The target was a JAB domain-containing protein from Clostridium, and the sequence used may represent only one domain of it. The binding site was largely helical, with adjoining loops and the C-terminal tail, and it mixed hydrophobic side chains with charged ones.

Target sequence: MTYKYIKPFYVNFDKEILVAITLDSKNYVTSISIVSIGTINTLHTTPVEVFKTAIITNSISILLVHNHPSGDPTPSKTDIEETLRFVESGELLGIKLLDHIILGDNTFFSFKKNNII

The binder was an antibody Fv, made up of a heavy and a light variable domain.

Starting design: VH: EVQLQESGTELVKPGASVKISCKASGYTFTSNVMHWVKQRPEQGLEWIGYILPTDDLTKYNEKFKVKATLTADQSSSTAYMQLNSLTSEDSAVYFCKRIVQTKKIKTYWGQGTTLTVSS VL: DIELTQSPSSLSASLGGKVTITCKASQDIENVLGWYQHKPGKGPRLLIHYGDTLQPGIPSRFRGSGSGRDYSFSISNLEGGDIATYYCLQVKSGPTFGGGTKLEIK

Co-folded model of the target and the binder:
Amino acid sequence: MTYKYIKPFYVNFDKEILVAITLDSKNYVTSISIVSIGTINTLHTTPVEVFKTAIITNSISILLVHNHPSGDPTPSKTDIEETLRFVESGELLGIKLLDHIILGDNTFFSFKKNNII
Amino acid sequence: EVQLQESGTELVKPGASVKISCKASGYTFTSNVMHWVKQRPEQGLEWIGYILPTDDLTKYNEKFKVKATLTADQSSSTAYMQLNSLTSEDSAVYFCKRIVQTKKIKTYWGQGTTLTVSS
Amino acid sequence: DIELTQSPSSLSASLGGKVTITCKASQDIENVLGWYQHKPGKGPRLLIHYGDTLQPGIPSRFRGSGSGRDYSFSISNLEGGDIATYYCLQVKSGPTFGGGTKLEIK
């Protein structure tokens, strides 16, 4: 379901793009926005930049999606550390991080399914 | 119900080492990190570091990276913190802490482990 | 690292009164700040998140405010059950607690 809303952000891109999808208490999507566009190896984001749209829309949760242009969706150590930092910030912001999805070539990695979060 | 149970009170001599435990129940132990926090009356609360039990990824407050070593045992659902080269400044109450993200996001704390380092 | 300077370190106040505690950050923490209550023998309890938002079940006599680097926490209509040590916590960059404020009620 959510993939069709984010697909346009990732067509023909060779850079890492972090997208935040915000949801209300009924799990309806309230917004979809680009949080950052970075170099292949880094994303420079703060907790407020990640959660900003959820705060503005009074959303209770977010889903994060970004891509690895290499096609390999395996998270880096930095990806893991930043995702864990966002969970912690979410507690103090009152906004749950439902999952973080990394897109590769016809594959993906889910932090939730891999019990990292 | 989520519970974090810490090891009991410790009285130790300067220069020794101690290993404090935090046993988790009521949630998936491997989901998210276990934090450790130091509490001293005059210094308040200080974050020590965390461990992610799935792959033993750790991160430390720079102040504690030599003093503390964090480990976890998935089979017993227990996190550990070892403190080395104890001094009187290590006398404190130590808490484990865990965020749980089920339907709601909530933080759980252990009851605290009192460590007294006396000569 | 982000330092939190919390003041005062101790307070004494009367039942039914009001107290105010401040927390100043060494840099802008963008409201990624909470207020904790800690009573002896129990783990800390989060009262306020996002600088000013009450946790579920927390009475409205607890209030948070502030932005940027400067944050305040107040308790109105003080009750005996409010005797505790209170801490601010930021998690914008590595968790950092304030030094704490010990509240006594006379």

Residues are numbered sequentially along each chain, not by an antibody convention. None of these binders was made or assayed, so all structures and binding effects are predictions.

In the starting model, the heavy chain covered target Ile80, Leu84, Glu88 and Glu91 and reached the tail, while the light chain gathered around target Ser89, Leu92 and Leu93. Each round was compared with the baseline, the best design up to that point.

## Round 1: light Asn31Phe

According to the prediction, light Asn31Phe made the binder much worse at holding the target. Asn31, in CDR-L1, had made no consistent contact with the target, and the variant could not be placed reliably. The contacts did not explain the loss, although a bulky ring may have disturbed the loop. The change was discarded.

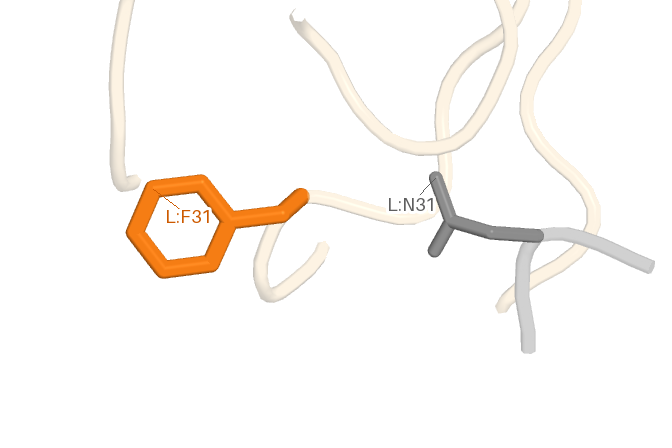
Light Asn31Phe overlaid on the earlier design's pose, with the old side chain gray and the new one orange; target residues, blue in the close-ups, are too distant to be drawn here. Dashes in these pictures mark polar contacts in a single prediction; some don't hold up in repeat predictions, and the text doesn't count them.

## Round 2: light Lys92Leu

Predicted binding improved with light Lys92Leu. In CDR-L3, the lysine had offered only a backbone hydrogen bond to target Arg85. Leucine kept that bond and added packing against target Pro47, although light Val91 lost its backbone hydrogen bond to target Ser89. A nonpolar side chain probably suited the proline ring better, and removing a positive charge near an arginine may also have helped. The variant became the baseline.

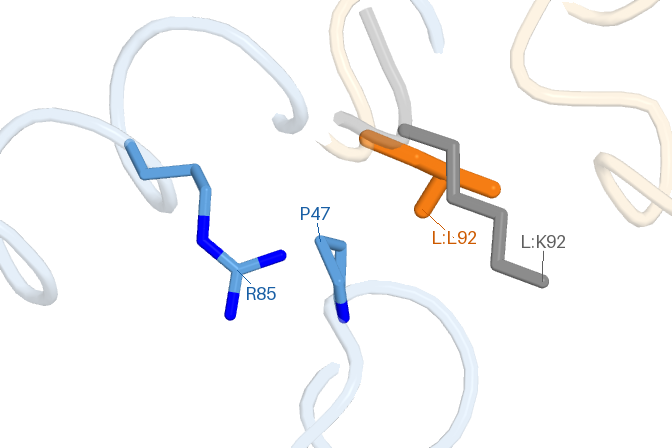
Light Lys92Leu with target Pro47 and Arg85.

## Round 3: heavy Thr28His/Leu57Asp

With heavy Thr28His/Leu57Asp, the complex was expected to be far less stable. Thr28, in CDR-H1, had only grazed target Asn115, whereas Leu57, in CDR-H2, had packed against target Lys77 and Ile80. No dependable binding mode emerged for the variant. A short, charged side chain against Ile80 was a plausible cause, even with a lysine nearby, but the changes were not tested separately. Neither was kept.

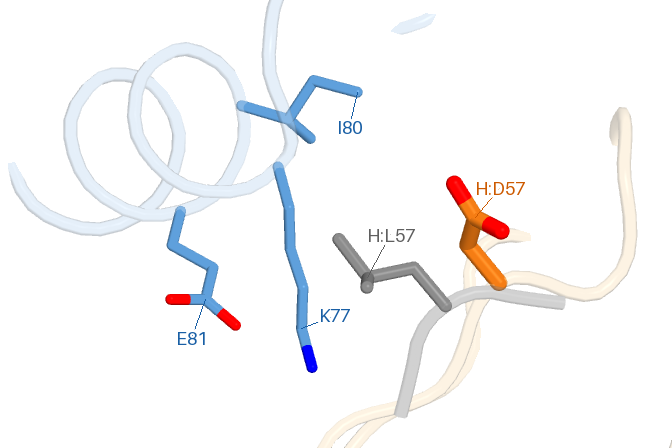
Heavy Leu57Asp overlaid on the earlier design's pose, with target Lys77, Ile80 and Glu81.

## Round 4: heavy Ile99Phe

The heavy Ile99Phe variant performed far worse than the baseline in the prediction. Ile99, in CDR-H3, had rested against target Val87, Glu88 and Glu91, and with phenylalanine the model found no convincing arrangement of the complex. Both side chains are hydrophobic, so the likely problem was shape, with too little room against the helix for a rigid ring. Isoleucine was retained.

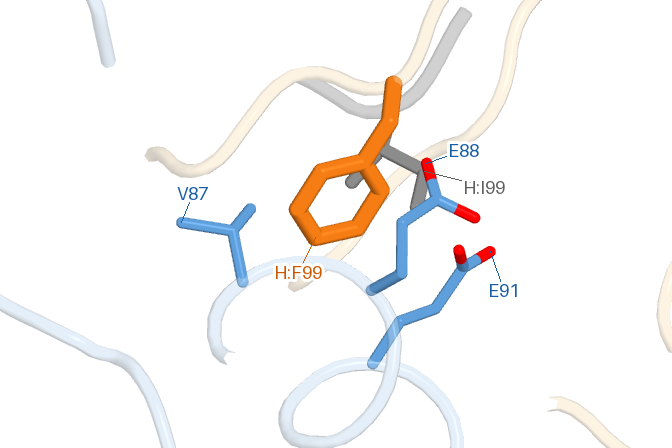
Heavy Ile99Phe with target Val87, Glu88 and Glu91.

## Round 5: heavy Thr28Asp/Leu52Asp

Introduced into the baseline, heavy Thr28Asp/Leu52Asp greatly loosened predicted binding. Thr28 had been marginal, but Leu52, in CDR-H2, had lain against target Leu84 and Ile116. The variant's position on the target was uncertain. Burying a carboxylate between hydrophobic residues would be costly, which made Leu52Asp the likelier cause, though an effect at position 28 could not be excluded. The pair was dropped.

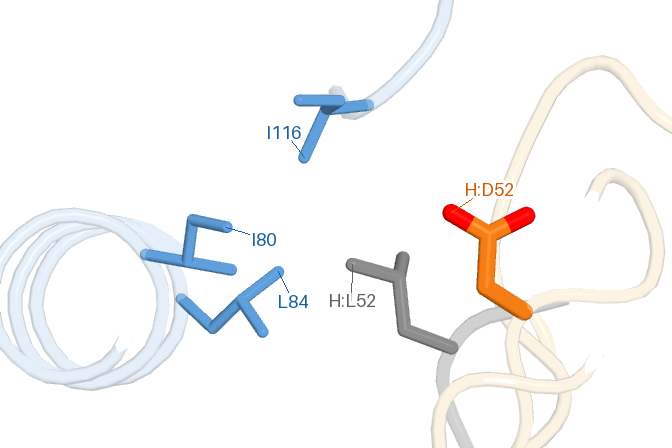
Heavy Leu52Asp overlaid on the earlier design's pose, with target Ile80, Leu84 and Ile116.

## Round 6: heavy Leu57Ile/Ile105Thr

With heavy Leu57Ile/Ile105Thr, the modelled association seemed to deteriorate. Isoleucine at 57 preserved the packing against target Lys77 and Ile80. In CDR-H3, Ile105 had reached target Glu91, Ile95 and Lys96, whereas threonine reached only Glu91. Heavy Thr107 gained a backbone hydrogen bond to target Glu91, but heavy Ile99 lost contact with that residue. The reduced coverage suggested that threonine was too small or polar, although its effect was not isolated. The baseline stood.

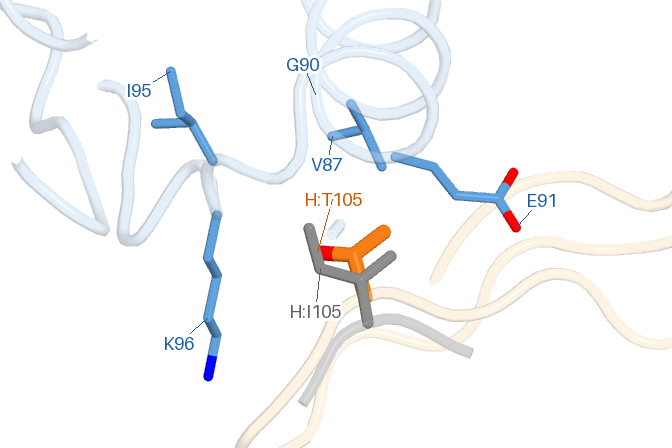
Heavy Ile105Thr with target Val87, Gly90, Glu91, Ile95 and Lys96.

## Round 7: heavy Asp55Tyr

The prediction indicated that heavy Asp55Tyr made the binder better at holding the target. The aspartate, in CDR-H2, had hardly reached target Ile80, whereas tyrosine packed against target Ile80, Phe109 and Ile116. The ring appeared to cover a hydrophobic patch that the short acid had left open.

The main-chain hydrogen bonding to the target's tail also shifted, with heavy Ser31 moving from Asn115 to Ile116 and heavy Asn32 doing the reverse. Heavy Lys59 met target Glu81, while light Leu46 lost contact with target Leu92. The change was carried forward.

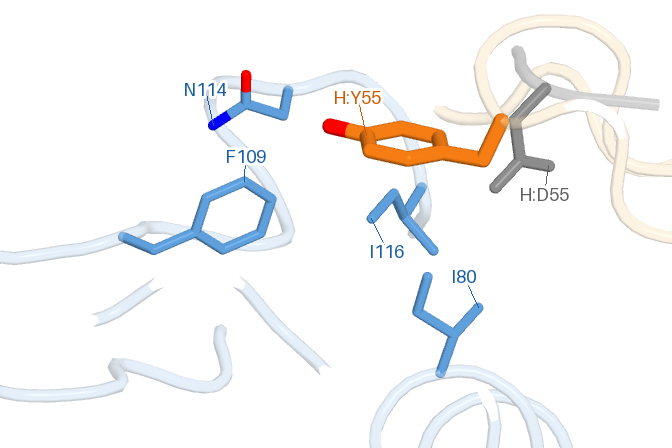
Heavy Asp55Tyr with target Ile80, Phe109, Asn114 and Ile116.

## Round 8: heavy Asn32Ser

Computed binding worsened with heavy Asn32Ser. Asn32, in CDR-H1, had formed a backbone-to-backbone hydrogen bond with target Asn115, but serine only brushed target Asn115 and Ile116. Heavy Ser31 lost its hydrogen bond to target Ile116 and its packing on Ile117, and heavy Tyr55 lost target Phe109. Because the bond at position 32 used main-chain atoms, the asparagine side chain probably acted indirectly, by shaping the loop that held the tail. Asparagine was kept.

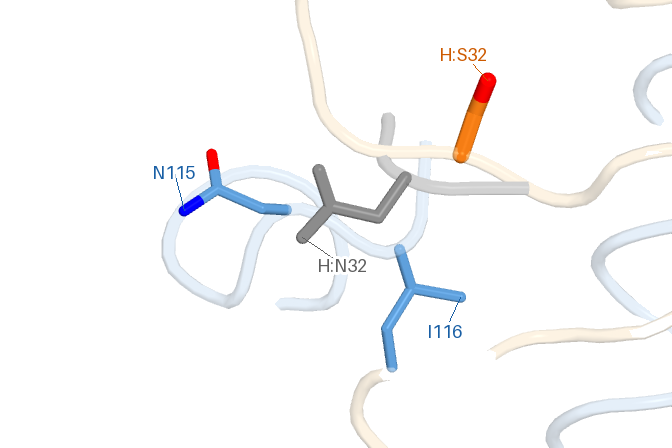
Heavy Asn32Ser with target Asn115 and Ile116.

## Round 9: heavy Thr107Ser/light Leu33Phe

Once the binder acquired heavy Thr107Ser/light Leu33Phe, the complex was predicted to be more stable. Thr107, in CDR-H3, had packed against target Glu91 and hydrogen-bonded to it. Serine gave up the packing, kept the bond and added another through its backbone. Light residue 33, in CDR-L1, was only marginally in contact with target Leu92 both before and after.

Heavy Ile105 gained target Val87 and Gly90, and light Leu46 regained target Leu92, while heavy Ile99, heavy Gln101 and light Val32 lost some packing. The smaller serine may have let CDR-H3 settle against the helix, or the phenylalanine may have adjusted the light chain internally. Both changes entered the baseline.

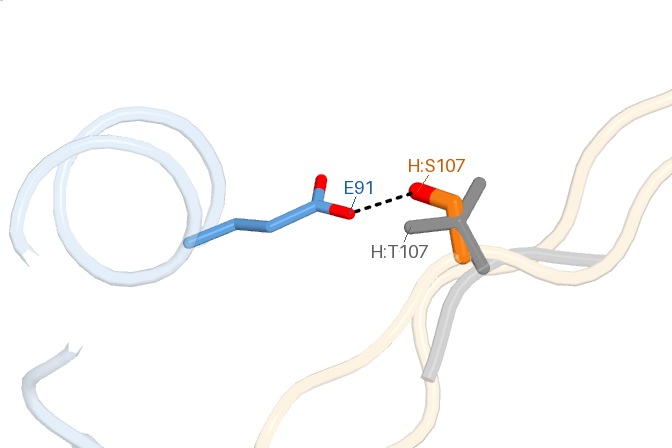
Heavy Thr107Ser with target Glu91.

## Round 10: heavy Tyr55Ile/Ser107Thr

In the model, the heavy Tyr55Ile/Ser107Thr variant performed worse than the baseline. Isoleucine scarcely met target Ile80 and lost the tyrosine's contacts with target Phe109 and Ile116, suggesting that position 55 needed reach as well as hydrophobicity. Threonine at 107 still hydrogen-bonded to target Glu91, but no longer through its backbone. Hydrogen bonds at the tail rearranged, and heavy His35 gained one to target Glu88. Either change could have contributed to the decline, and both were rejected.

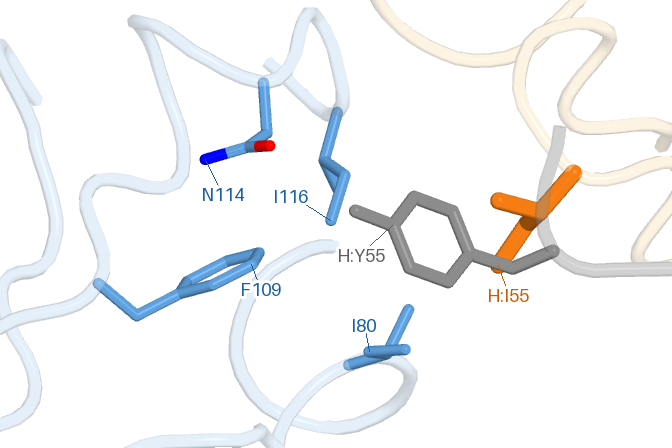
Heavy Tyr55Ile with target Ile80, Phe109, Asn114 and Ile116.

## Round 11: heavy Asn32Thr/light Leu92Pro

Built into the baseline, heavy Asn32Thr/light Leu92Pro loosened predicted binding. Like serine in round 8, threonine lost the backbone bond to target Asn115, and heavy Ser31 and Tyr55 lost the same contacts as before. Proline at light 92 kept the backbone bond to target Arg85 but packed against target Val48 instead of Pro47. CDR-H3 gained some packing. The repeated pattern at the tail implicated position 32 without clearing the proline. The baseline was unchanged.

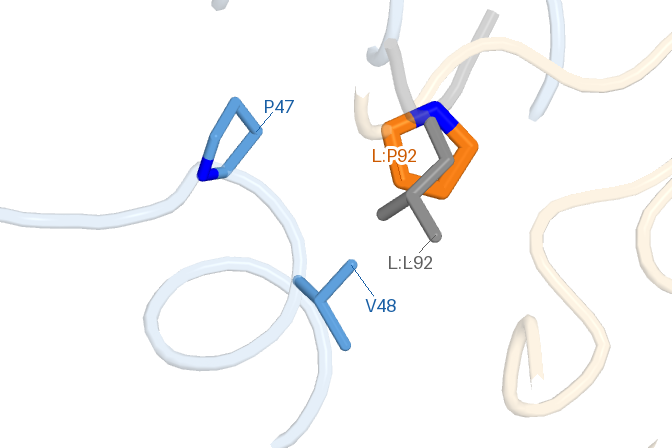
Light Leu92Pro with target Pro47 and Val48.

## Round 12: heavy Gln101Glu

With heavy Gln101Glu, the predicted association appeared to deteriorate sharply. Gln101, in CDR-H3, had packed against target Val87 and Leu97 and hydrogen-bonded to the Leu97 backbone. The variant yielded no trustworthy complex. Glutamate has nearly the same shape but is charged and lacks the amide hydrogen-bond donor, so the loss probably reflected a need for a neutral donor here. Glutamine was retained.

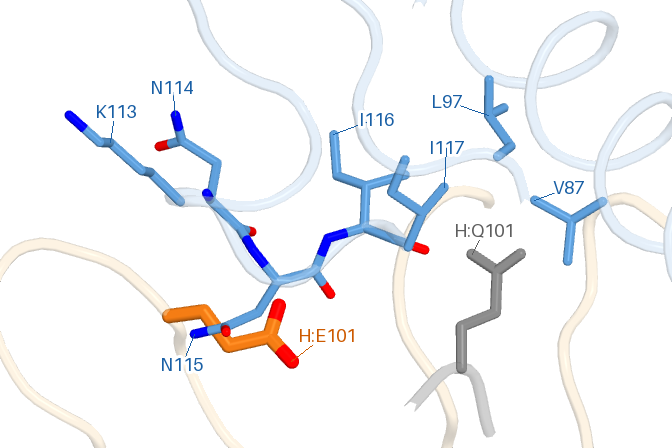
Heavy Gln101Glu overlaid on the earlier design's pose, with target Val87, Leu97 and the tail from Lys113 to Ile117.

## Round 13: heavy Tyr55Asp/light Gly34Asp

By the prediction, heavy Tyr55Asp/light Gly34Asp left the binder much worse at holding the target. The first change removed the ring from target Ile80, Phe109 and Ile116, and the second placed an acid in CDR-L1 where glycine had just skimmed target Leu92. The variant could not be docked with confidence. Earlier designs had tolerated aspartate at heavy 55, so crowding or buried charge at light 34 probably added to the damage. Neither change was adopted.

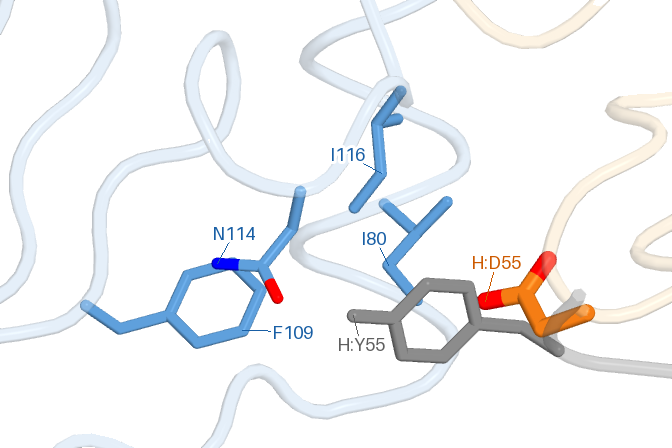
Heavy Tyr55Asp overlaid on the earlier design's pose, with target Ile80, Phe109, Asn114 and Ile116.

## Round 14: heavy Lys103Glu/light Glu30Phe

Modelled binding improved with heavy Lys103Glu/light Glu30Phe. Heavy residue 103, in CDR-H3, stayed at the fringe of target Lys96, and light residue 30, in CDR-L1, packed against target Val48 in both designs. The contacts alone therefore did not explain the gain. Glutamate may have relieved repulsion from the target lysine, and phenylalanine may have matched the valine better than an acid did. The pair was carried forward.

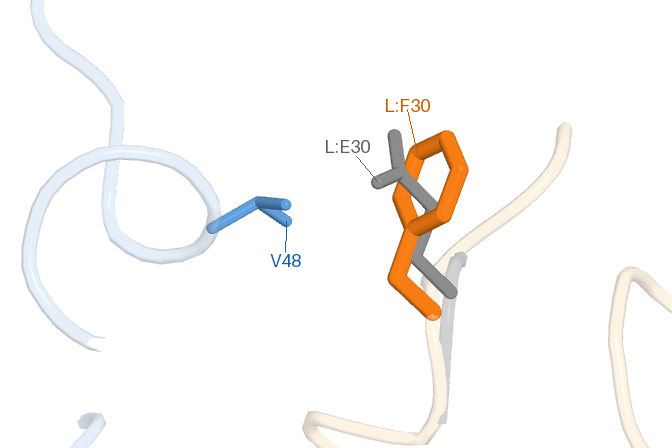
Light Glu30Phe with target Val48.

## Round 15: heavy Ile105His

With heavy Ile105His in the binder, the complex was expected to be less stable. Isoleucine had packed against target Val87, Gly90, Glu91 and Lys96. Histidine kept all but the Val87 packing and added hydrogen bonds to the backbone of target Val87 and Glu91. Heavy Gln101 and light Val91 gained contacts, but backbone bonds from heavy Asn32 to target Asn115 and from light Val91 to target Ser89 were lost. Together with round 6, this suggested that a nonpolar side chain suited the position better than a polar one. Isoleucine stayed.

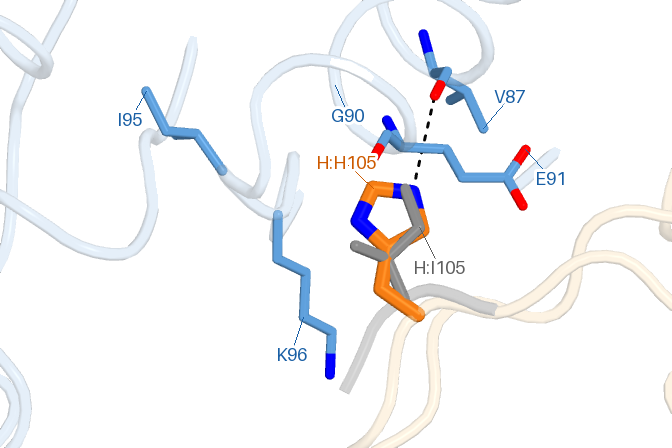
Heavy Ile105His with target Val87, Gly90, Glu91, Ile95 and Lys96.

## Final design

The best design came from round 14 and carried heavy Asp55Tyr/Lys103Glu/Thr107Ser and light Glu30Phe/Leu33Phe/Lys92Leu. It was predicted to bind far better than the starting design, with a confidently modelled interface.

Final sequence: VH: EVQLQESGTELVKPGASVKISCKASGYTFTSNVMHWVKQRPEQGLEWIGYILPTYDLTKYNEKFKVKATLTADQSSSTAYMQLNSLTSEDSAVYFCKRIVQTEKIKSYWGQGTTLTVSS VL: DIELTQSPSSLSASLGGKVTITCKASQDIFNVFGWYQHKPGKGPRLLIHYGDTLQPGIPSRFRGSGSGRDYSFSISNLEGGDIATYYCLQVLSGPTFGGGTKLEIK

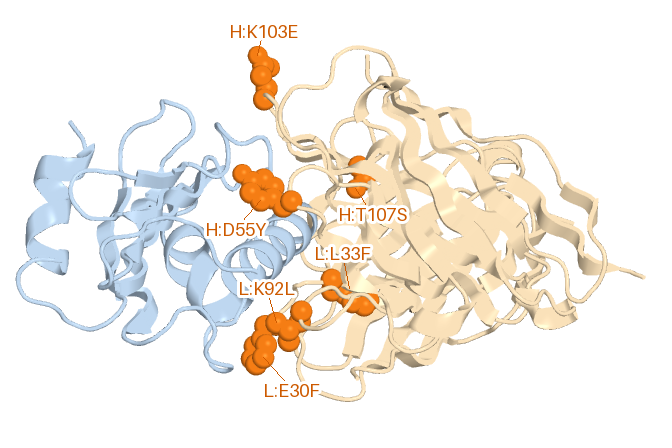
The final complex, with the target pale blue, the binder pale orange and side chains that differ from the start as orange spheres.

## What the target favored

The predictions favored nonpolar coverage of the target's hydrophobic patches. The clearest cases, each tested alone, were tyrosine at heavy 55 over target Ile80, Phe109 and Ile116, and leucine at light 92 against target Pro47. Leucines at heavy 52 and 57 flanked the first patch, and isoleucines at heavy 99 and 105 fitted the helix around target Val87. The light chain enclosed target Leu92 and Leu93 with Leu46, His49, Tyr50, Leu89 and Val91, none of which was varied.

Polar residues were favored where they supported specific hydrogen bonds: asparagine at heavy 32 for the target's tail, and glutamine at heavy 101 for the backbone of target Leu97. Serine at heavy 107, bonded to target Glu91, was favored only as part of a pair, as were phenylalanines at light 30 and 33 and glutamate at heavy 103.

The predictions argued against phenylalanine at heavy 99 or light 31, glutamate at heavy 101, small hydroxyl side chains at heavy 32 and polar replacements at heavy 105. On the evidence of paired changes, they also disfavored aspartate beside hydrophobic target residues, at heavy 52, heavy 57 or light 34.